# Mutating an antibody against cysteine-rich KTR

The antibody covers a helical stretch near the C-terminus of cysteine-rich KTR, from Pseudomonadaceae, along with part of its N-terminal loop. This surface mixes positively charged side chains with greasy ones.

Target: MPRQPHPFTFMCTRCSWTKTTIPLSDALVIGRDWFAQCPKCGNESLKHVPASQREILKARLEQFFRLHS

Starting antibody Fv: VH: DVQLKQSGSSLVQPSQSLSVTCTVSGFSLTDYVVHWVRQSPGKGLEWLGVIIDEEEPHYNAAFISRLSITKDNSKSQVFFKMNSLQARDTAIYYCARLDGGYYNYEAGQYWGQGTSVTVSS VL: DIQVTQTPSSLSASLGGKVTITCKTSQDISNYLAWYQHKPGKGPRLLIHYASVLQPGIPSRFSGSGSGRDYSFSISNLEPEDIATYYCLQYAVLYTFGGGTKLEIK

The two are predicted to dock like this:
Amino acid sequence: MPRQPHPFTFMCTRCSWTKTTIPLSDALVIGRDWFAQCPKCGNESLKHVPASQREILKARLEQFFRLHS
Amino acid sequence: DVQLKQSGSSLVQPSQSLSVTCTVSGFSLTDYVVHWVRQSPGKGLEWLGVIIDEEEPHYNAAFISRLSITKDNSKSQVFFKMNSLQARDTAIYYCARLDGGYYNYEAGQYWGQGTSVTVSS
Amino acid sequence: DIQVTQTPSSLSASLGGKVTITCKTSQDISNYLAWYQHKPGKGPRLLIHYASVLQPGIPSRFSGSGSGRDYSFSISNLEPEDIATYYCLQYAVLYTFGGGTKLEIK
Repeated sequence: MPRQPHPFTFMCTRCSWTKTTIPLSDALVIGRDWFAQCPKCGNESLKHVPASQREILKARLEQFFRLHS
Repeated sequence: DVQLKQSGSSLVQPSQSLSVTCTVSGFSLTDYVVHWVRQSPGKGLEWLGVIIDEEEPHYNAAFISRLSITKDNSKSQVFFKMNSLQARDTAIYYCARLDGGYYNYEAGQYWGQGTSVTVSS
Repeated sequence: DIQVTQTPSSLSASLGGKVTITCKTSQDISNYLAWYQHKPGKGPRLLIHYASVLQPGIPSRFSGSGSGRDYSFSISNLEPEDIATYYCLQYAVLYTFGGGTKLEIK
């Protein structure tokens, strides 16, 4: 049974980009579940923190629509 | 110490509006959301809506024309308004923190004390 | 909105027996389903989340299973305290409660 890790919120230290990810399993996919650089400006200095429940709910709505659209 | 305390008007006449304020403590509305649920004799538990961000409410489609949910994060308050109440809207109305769970992650649930609303026929 | 169809609407069963309740959803909800117990005069009590994960303190005679759009909840070794109404809740796309199942023990 795959174990779903705790979601994270990534924040760019240079621009306003943020992203909350909800990985499907502990096998993280770079560019979807984990980010090494900001996709908006290319900055490689990203912060990440455990996602809040509000952020998770918002991301779940976005992810669910993406998977079923 | 998580608490949700409800205050507001109890309505007993048809076509009036219900207003309930949910004041929360022990957590921040910037991190958690408050759901609204009612329990009625005829339909059991019904989810009514949530506000994710101050400009992003989401409503049960069956109630969307009659609901208004807003919040003030700095006051730790969520405001629920339902218009055009009829006898079928007689229920106990709750605000609740119903944190969704993941396999590795314990779900949480915290309920307000409820606001009992009777709409006379 | 995701529709949730919970069956049956009522059950009658013997002490020590087993019952099974099902919830079907209009869309795949990826195991974002919870089961609640609700007794008159008390707030709802969360039993199971993420389709099959028991909440702390909930006896193992309660179980959940399923995936996609089809989910099941079972109580084995029924006890008198299990008299309640049971609800599923999908929480994948907003929230939707099932219609509930009233359980009586004869």

Nothing here is measured in a laboratory: every structure and every effect on binding is a prediction. Residues are numbered sequentially along each chain, not by an antibody scheme. Each mutant is built on and compared with the reference, the best design so far, which is initially the starting antibody.

## Heavy-chain Y32W+I52L+H58L

Does heavy-chain Y32W+I52L+H58L make this binder stickier? No, it is predicted to be less sticky. W32 in CDR-H1 still meets target Q53, and L52 in CDR-H2 still meets target L57 and K58. But heavy-chain L58 only grazes target L61, where histidine rested, and light-chain L94 loses that leucine too. Poorer coverage of L61 may be the cost, despite new contacts from light-chain Y91 and Y95.

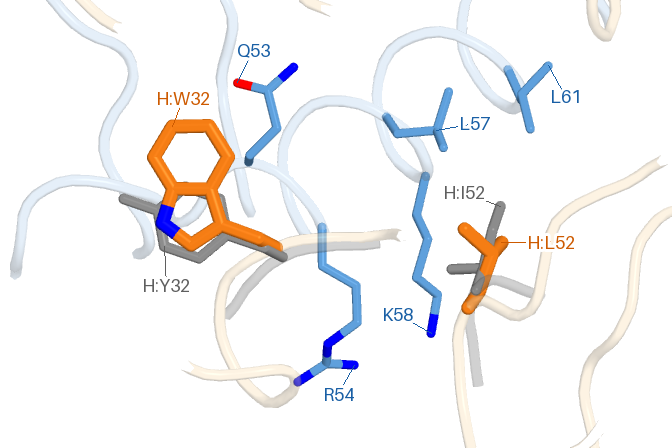
Heavy-chain I52L and Y32W near target Q53, L57 and K58, with old side chains gray, new ones orange and target residues blue. Dashes in these pictures mark polar contacts in a single prediction; a bond that most other predictions lack is treated as absent in the text.

## Heavy-chain D31W+V33F+I52Q

Could heavy-chain D31W+V33F+I52Q weaken the interaction? Yes, it likely weakens it greatly, and the mutant cannot be placed reliably on the target. The original residues fit against the target's S52–K58 stretch. Two bulky rings might crowd it, or glutamine might suit target L57 poorly, but these effects cannot be separated.

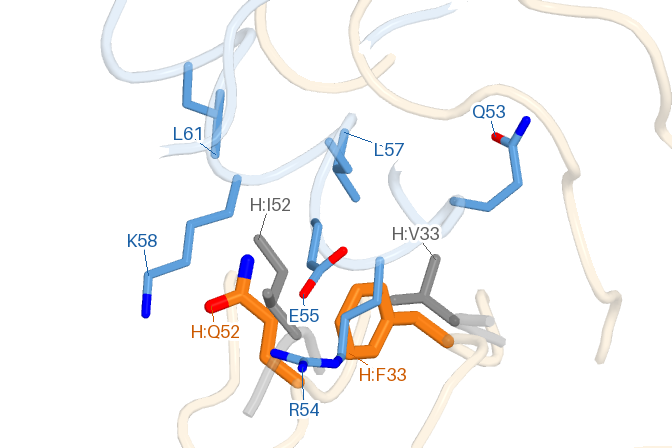
Heavy-chain I52Q and V33F, laid onto the earlier pose, near target R54, L57 and K58.

## Heavy-chain I52V

Is predicted binding better after heavy-chain I52V, or not? Not better; essentially unchanged. Valine is a carbon smaller but still greasy and beta-branched. It keeps the contacts with target L57 and K58, while heavy-chain V50 joins in against L57.

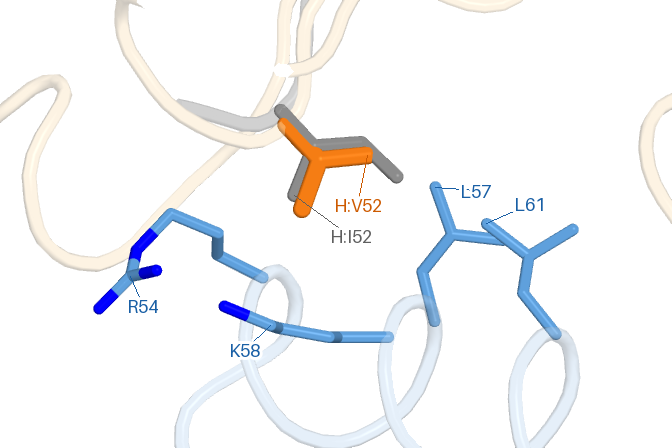
Heavy-chain I52V beside target L57 and K58.

## Heavy-chain Y105M

Does heavy-chain Y105M represent an improvement? No; modelled binding is neither better nor worse. This CDR-H3 position trades target H6 for Q53 and I56. Heavy-chain Y102 loses target Q4, and light-chain Y91 loses its backbone hydrogen bond to target R60, so gains and losses may cancel.

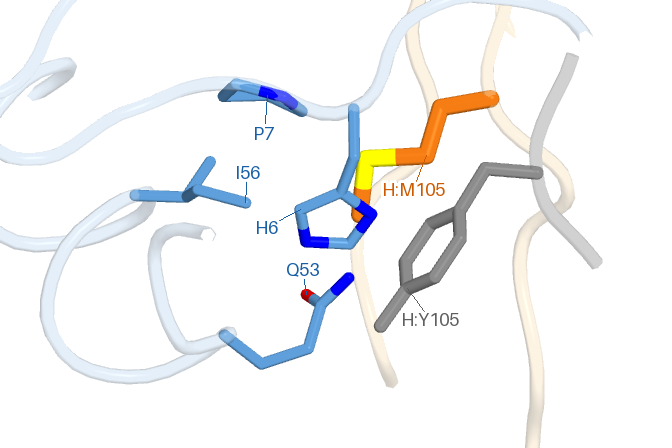
Heavy-chain Y105M with target H6, Q53 and I56.

## Light-chain I29L+A92S+L94E

Say we engineer in light-chain I29L+A92S+L94E: gain, loss or no real change? No real change is predicted. Position 29 in CDR-L1 engages the target in neither form. In CDR-L3, position 92 swaps contact with target F64 for a backbone hydrogen bond to R60. Light-chain E94 still lies against target L61, perhaps using its carbon stem as leucine did.

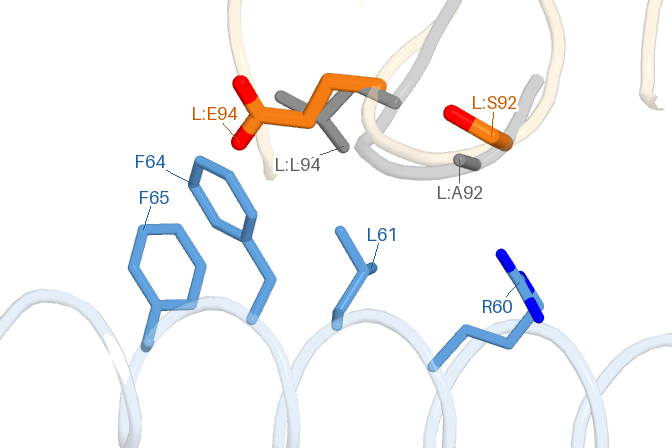
Light-chain A92S and L94E near target R60, L61 and F64.

## Heavy-chain D31S

Does heavy-chain D31S make the binder stickier? No, it is computed to be about equally sticky. Serine keeps the backbone-to-backbone hydrogen bonds with target Q53 and R54, and its backbone also bonds to S52, which aspartate rested against. This position seems to work mainly through its backbone.

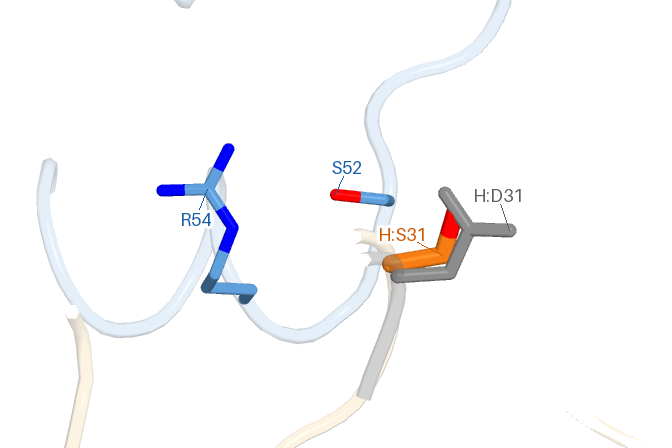
Heavy-chain D31S beside target S52 and R54.

## Heavy-chain D53Q+H58F+G100L

Could heavy-chain D53Q+H58F+G100L weaken the interaction? Yes, it likely does. Heavy-chain D53 forms salt bridges with target R54 and K58, which neutral glutamine reduces to hydrogen bonds. Heavy-chain F58 keeps target L61, and L100, like glycine, only brushes target Q53. The lost charge is a plausible cause, though it is not tested alone.

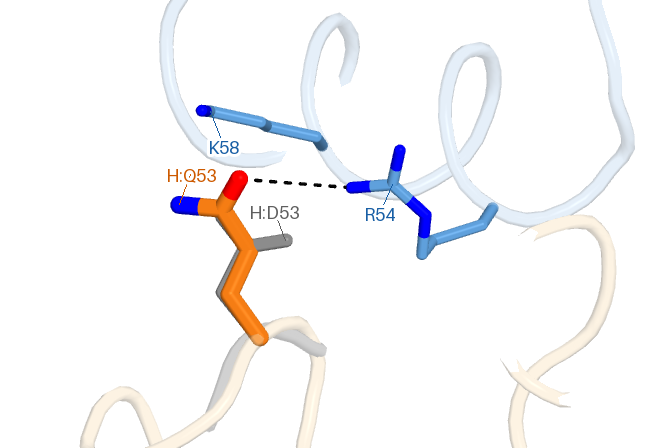
Heavy-chain D53Q beside target R54 and K58.

## Heavy-chain I52S

Is binding better after heavy-chain I52S, or not? It is predicted to be far worse, with no dependable bound arrangement. Small, polar serine probably cannot cover target L57 and the stem of K58 as isoleucine does. Since valine is tolerated, this position appears to need a greasy side chain.

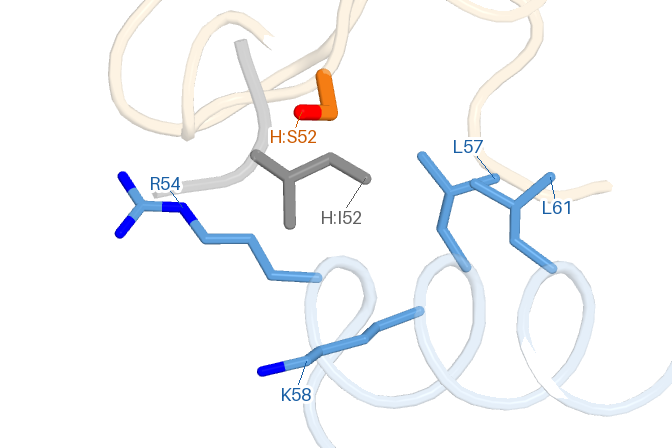
Heavy-chain I52S near target L57 and K58.

## Heavy-chain Y32W and light-chain D28G+Y32I

Does heavy-chain Y32W with light-chain D28G+Y32I represent an improvement? No; predicted binding stays about level. The tryptophan keeps target Q53, though heavy-chain D99 loses it. In CDR-L1, position 28 gives up a faint touch on target F64, and position 32 lets go of R60. Those light-chain contacts appear dispensable in this combination.

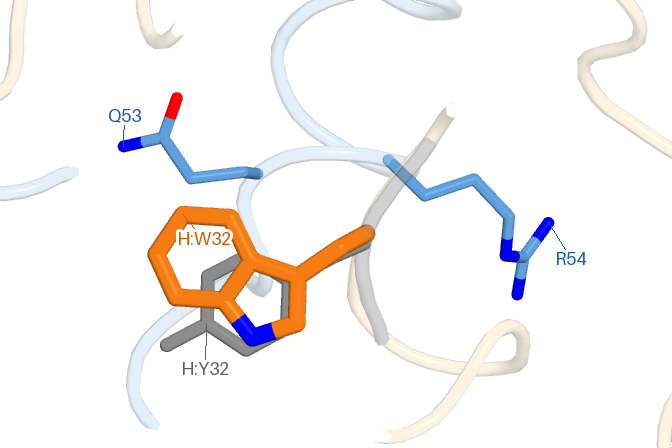
Heavy-chain Y32W beside target Q53 and R54.

## Light-chain V93I

Say we introduce light-chain V93I: gain, loss or no real change? No real change is expected. Both valine and isoleucine lean on target F64, and the extra carbon finds no new partner.

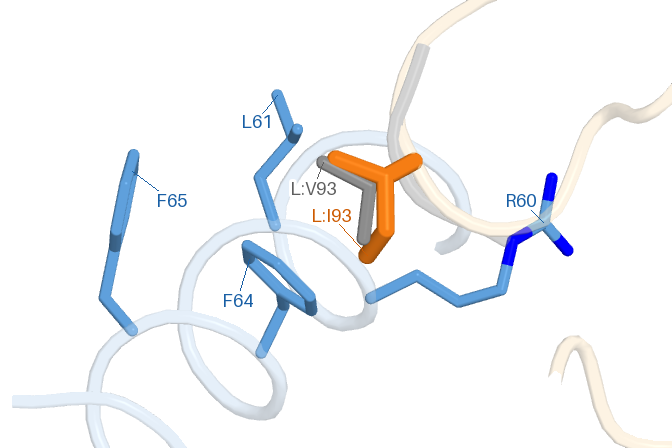
Light-chain V93I near target L61 and F64.

## Heavy-chain Y103Q

Does heavy-chain Y103Q make the binder stickier? No, about equally sticky, by prediction. In CDR-H3, tyrosine lies against target M1 and R3, whereas glutamine hydrogen-bonds to the backbone of Q4. Heavy-chain G100 also gains a backbone bond to target Q53. The target's N-terminus seems to accept either kind of partner.

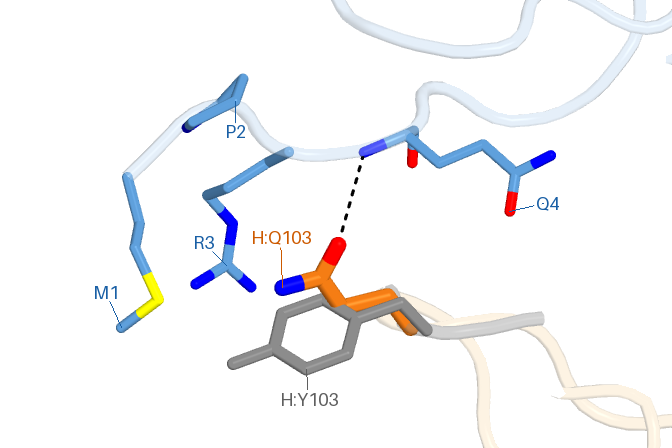
Heavy-chain Y103Q near target M1, R3 and Q4.

## Heavy-chain G100Q

Could heavy-chain G100Q weaken the interaction? Unlikely; it is predicted to strengthen it. Glycine in CDR-H3 only skims target Q53. Glutamine bonds to Q53 through its backbone and reaches target R60 with a side-chain hydrogen bond. The R60 link probably matters more, since the backbone bond also appears with Y103Q and D31S without benefit. Nearby, heavy-chain Y102 exchanges target I22 for H6, and light-chain Y50 picks up Q4. This mutant becomes the reference.

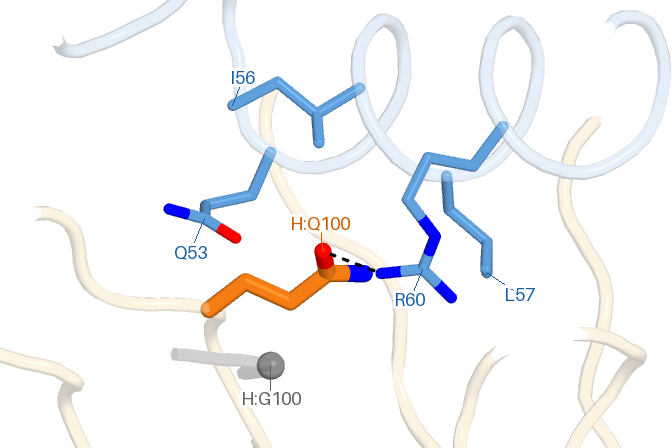
Heavy-chain G100Q with target Q53, L57 and R60.

## Light-chain V93P

Is predicted binding better after light-chain V93P, or not? Better, yes. Valine meets only target F64, while proline nestles against R60, L61 and F64. Its compact ring may fit this helical face and stiffen CDR-L3, which merely enlarging valine to isoleucine would not do. V93P joins G100Q in the reference.

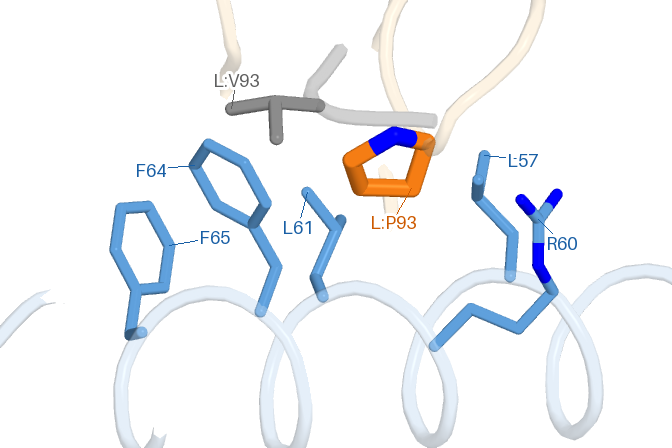
Light-chain V93P beside target R60, L61 and F64.

## Heavy-chain I52V+E56D+Y105T

Does heavy-chain I52V+E56D+Y105T represent an improvement? Yes, a predicted improvement. V52 keeps target L57 and K58 but gives up L61, which isoleucine reaches in the reference, and heavy-chain V33 gains L57. The shorter heavy-chain D56 loses glutamate's salt bridge to target K58. T105 keeps tyrosine's contact with target H6 and adds a hydrogen bond to it.

That bond could help, and I52V alone made little difference earlier, but no single mutation can be credited. All three enter the reference.

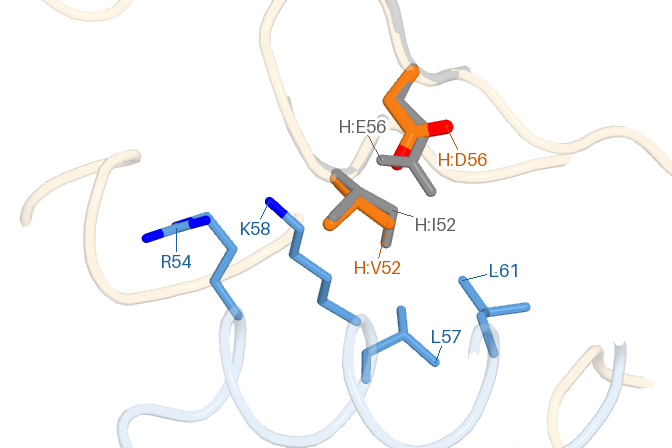
Heavy-chain I52V and E56D near target L57 and K58.

## Heavy-chain Q100P

Say we engineer in heavy-chain Q100P: gain, loss or no real change? A predicted loss. Proline has neither a backbone NH nor a polar side chain, and the bonds to target Q53 and R60 disappear. Heavy-chain Y102 shifts from target Q4, P5 and H6 toward R60, suggesting that the loop is also reshaped. The reference keeps glutamine.

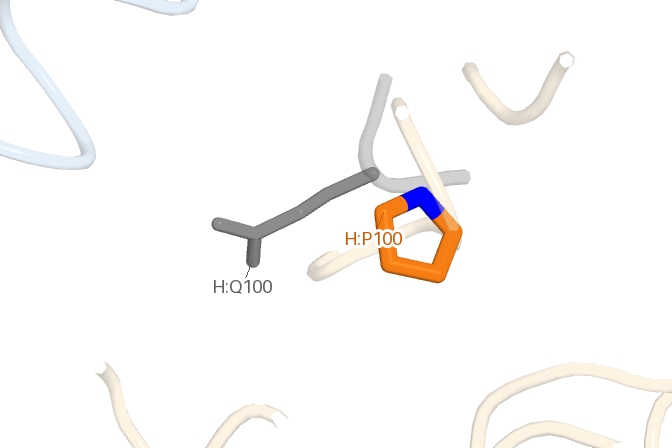
Heavy-chain Q100P, with the old binder laid onto the new pose and no target residue close enough to draw.

## Heavy-chain H58F+N104Q and light-chain Y91E

Does heavy-chain H58F+N104Q with light-chain Y91E make the binder stickier? No, it is modelled as about equally sticky. Heavy-chain F58 covers target L61 and F65 as histidine does, and light-chain E91 keeps the backbone bond to target R60. Heavy-chain Q104 loses asparagine's bond to the backbone of target H6, while Y103 trades contacts with target Q4 and P5 for a bond to R3. Heavy-chain Q100 stops resting against R60. The tolerance of H58F here points toward D53Q or G100L as the cause of the earlier loss.

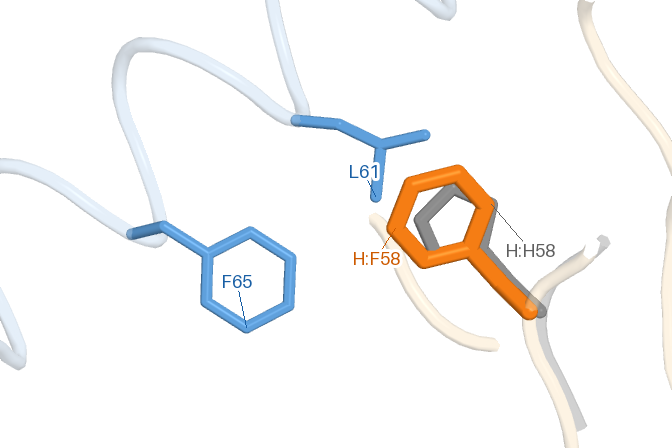
Heavy-chain H58F beside target L61 and F65.

## Light-chain Y91A

Could light-chain Y91A weaken the interaction? Yes, it likely weakens it. The backbone bond from this CDR-L3 position to target R60 survives, but heavy-chain Q100 no longer rests against R60, Y102 loses target P5, and Y103 loses its backbone bond with target Q4. A longer side chain here, tyrosine or perhaps glutamate, may support CDR-H3. The glutamate mutant also sheds CDR-H3 contacts without penalty, however, so the explanation is incomplete.

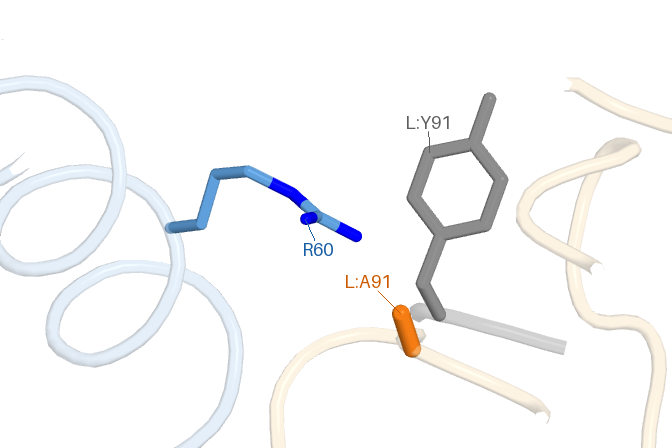
Light-chain Y91A beside target R60.

## The resulting design

The best design overall carries heavy-chain I52V+E56D+G100Q+Y105T and light-chain V93P. It is predicted to bind far better than the starting antibody, with moderate confidence in the modelled interface.

Its sequence: VH: DVQLKQSGSSLVQPSQSLSVTCTVSGFSLTDYVVHWVRQSPGKGLEWLGVIVDEEDPHYNAAFISRLSITKDNSKSQVFFKMNSLQARDTAIYYCARLDQGYYNTEAGQYWGQGTSVTVSS VL: DIQVTQTPSSLSASLGGKVTITCKTSQDISNYLAWYQHKPGKGPRLLIHYASVLQPGIPSRFSGSGSGRDYSFSISNLEPEDIATYYCLQYAPLYTFGGGTKLEIK

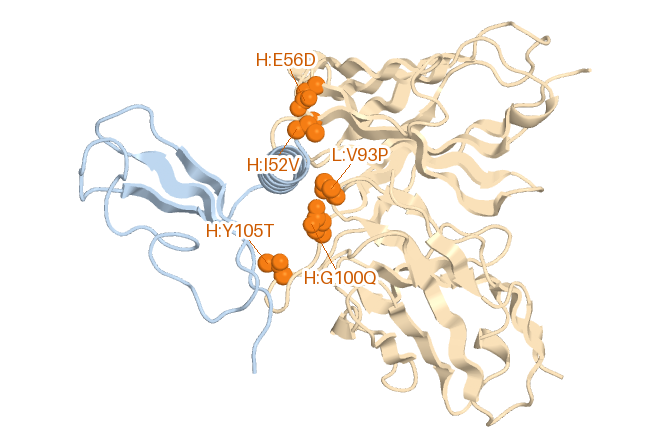
The whole final complex, with the target pale blue, the binder pale orange and the side chains that differ from the start as orange spheres.

## What this target wants

Along the target's helix, the predictions favor greasy cover with polar partners alongside. Target L57 and K58 suit isoleucine or valine at heavy-chain 52. Target L61 and F65 accept a histidine or phenylalanine ring at heavy-chain 58, and the R60, L61 and F64 patch favors proline at light-chain 93.

Glutamine at heavy-chain 100 links target Q53 and R60, while the backbone of heavy-chain 31 holds target Q53 and R54. Aspartate at heavy-chain 53, pairing with target R54 and K58, looks worth keeping, whereas the salt bridge from heavy-chain 56 appears expendable. The target's N-terminal loop is covered by heavy-chain 102–105 and seems more forgiving; threonine at 105 offers target H6 a hydrogen bond.

The predictions argue against serine at heavy-chain 52, proline at heavy-chain 100 and alanine at light-chain 91. On less direct evidence, from combined mutations, they also discourage bulky rings at heavy-chain 31 and 33, glutamine at 52 or 53, and leucine at 58.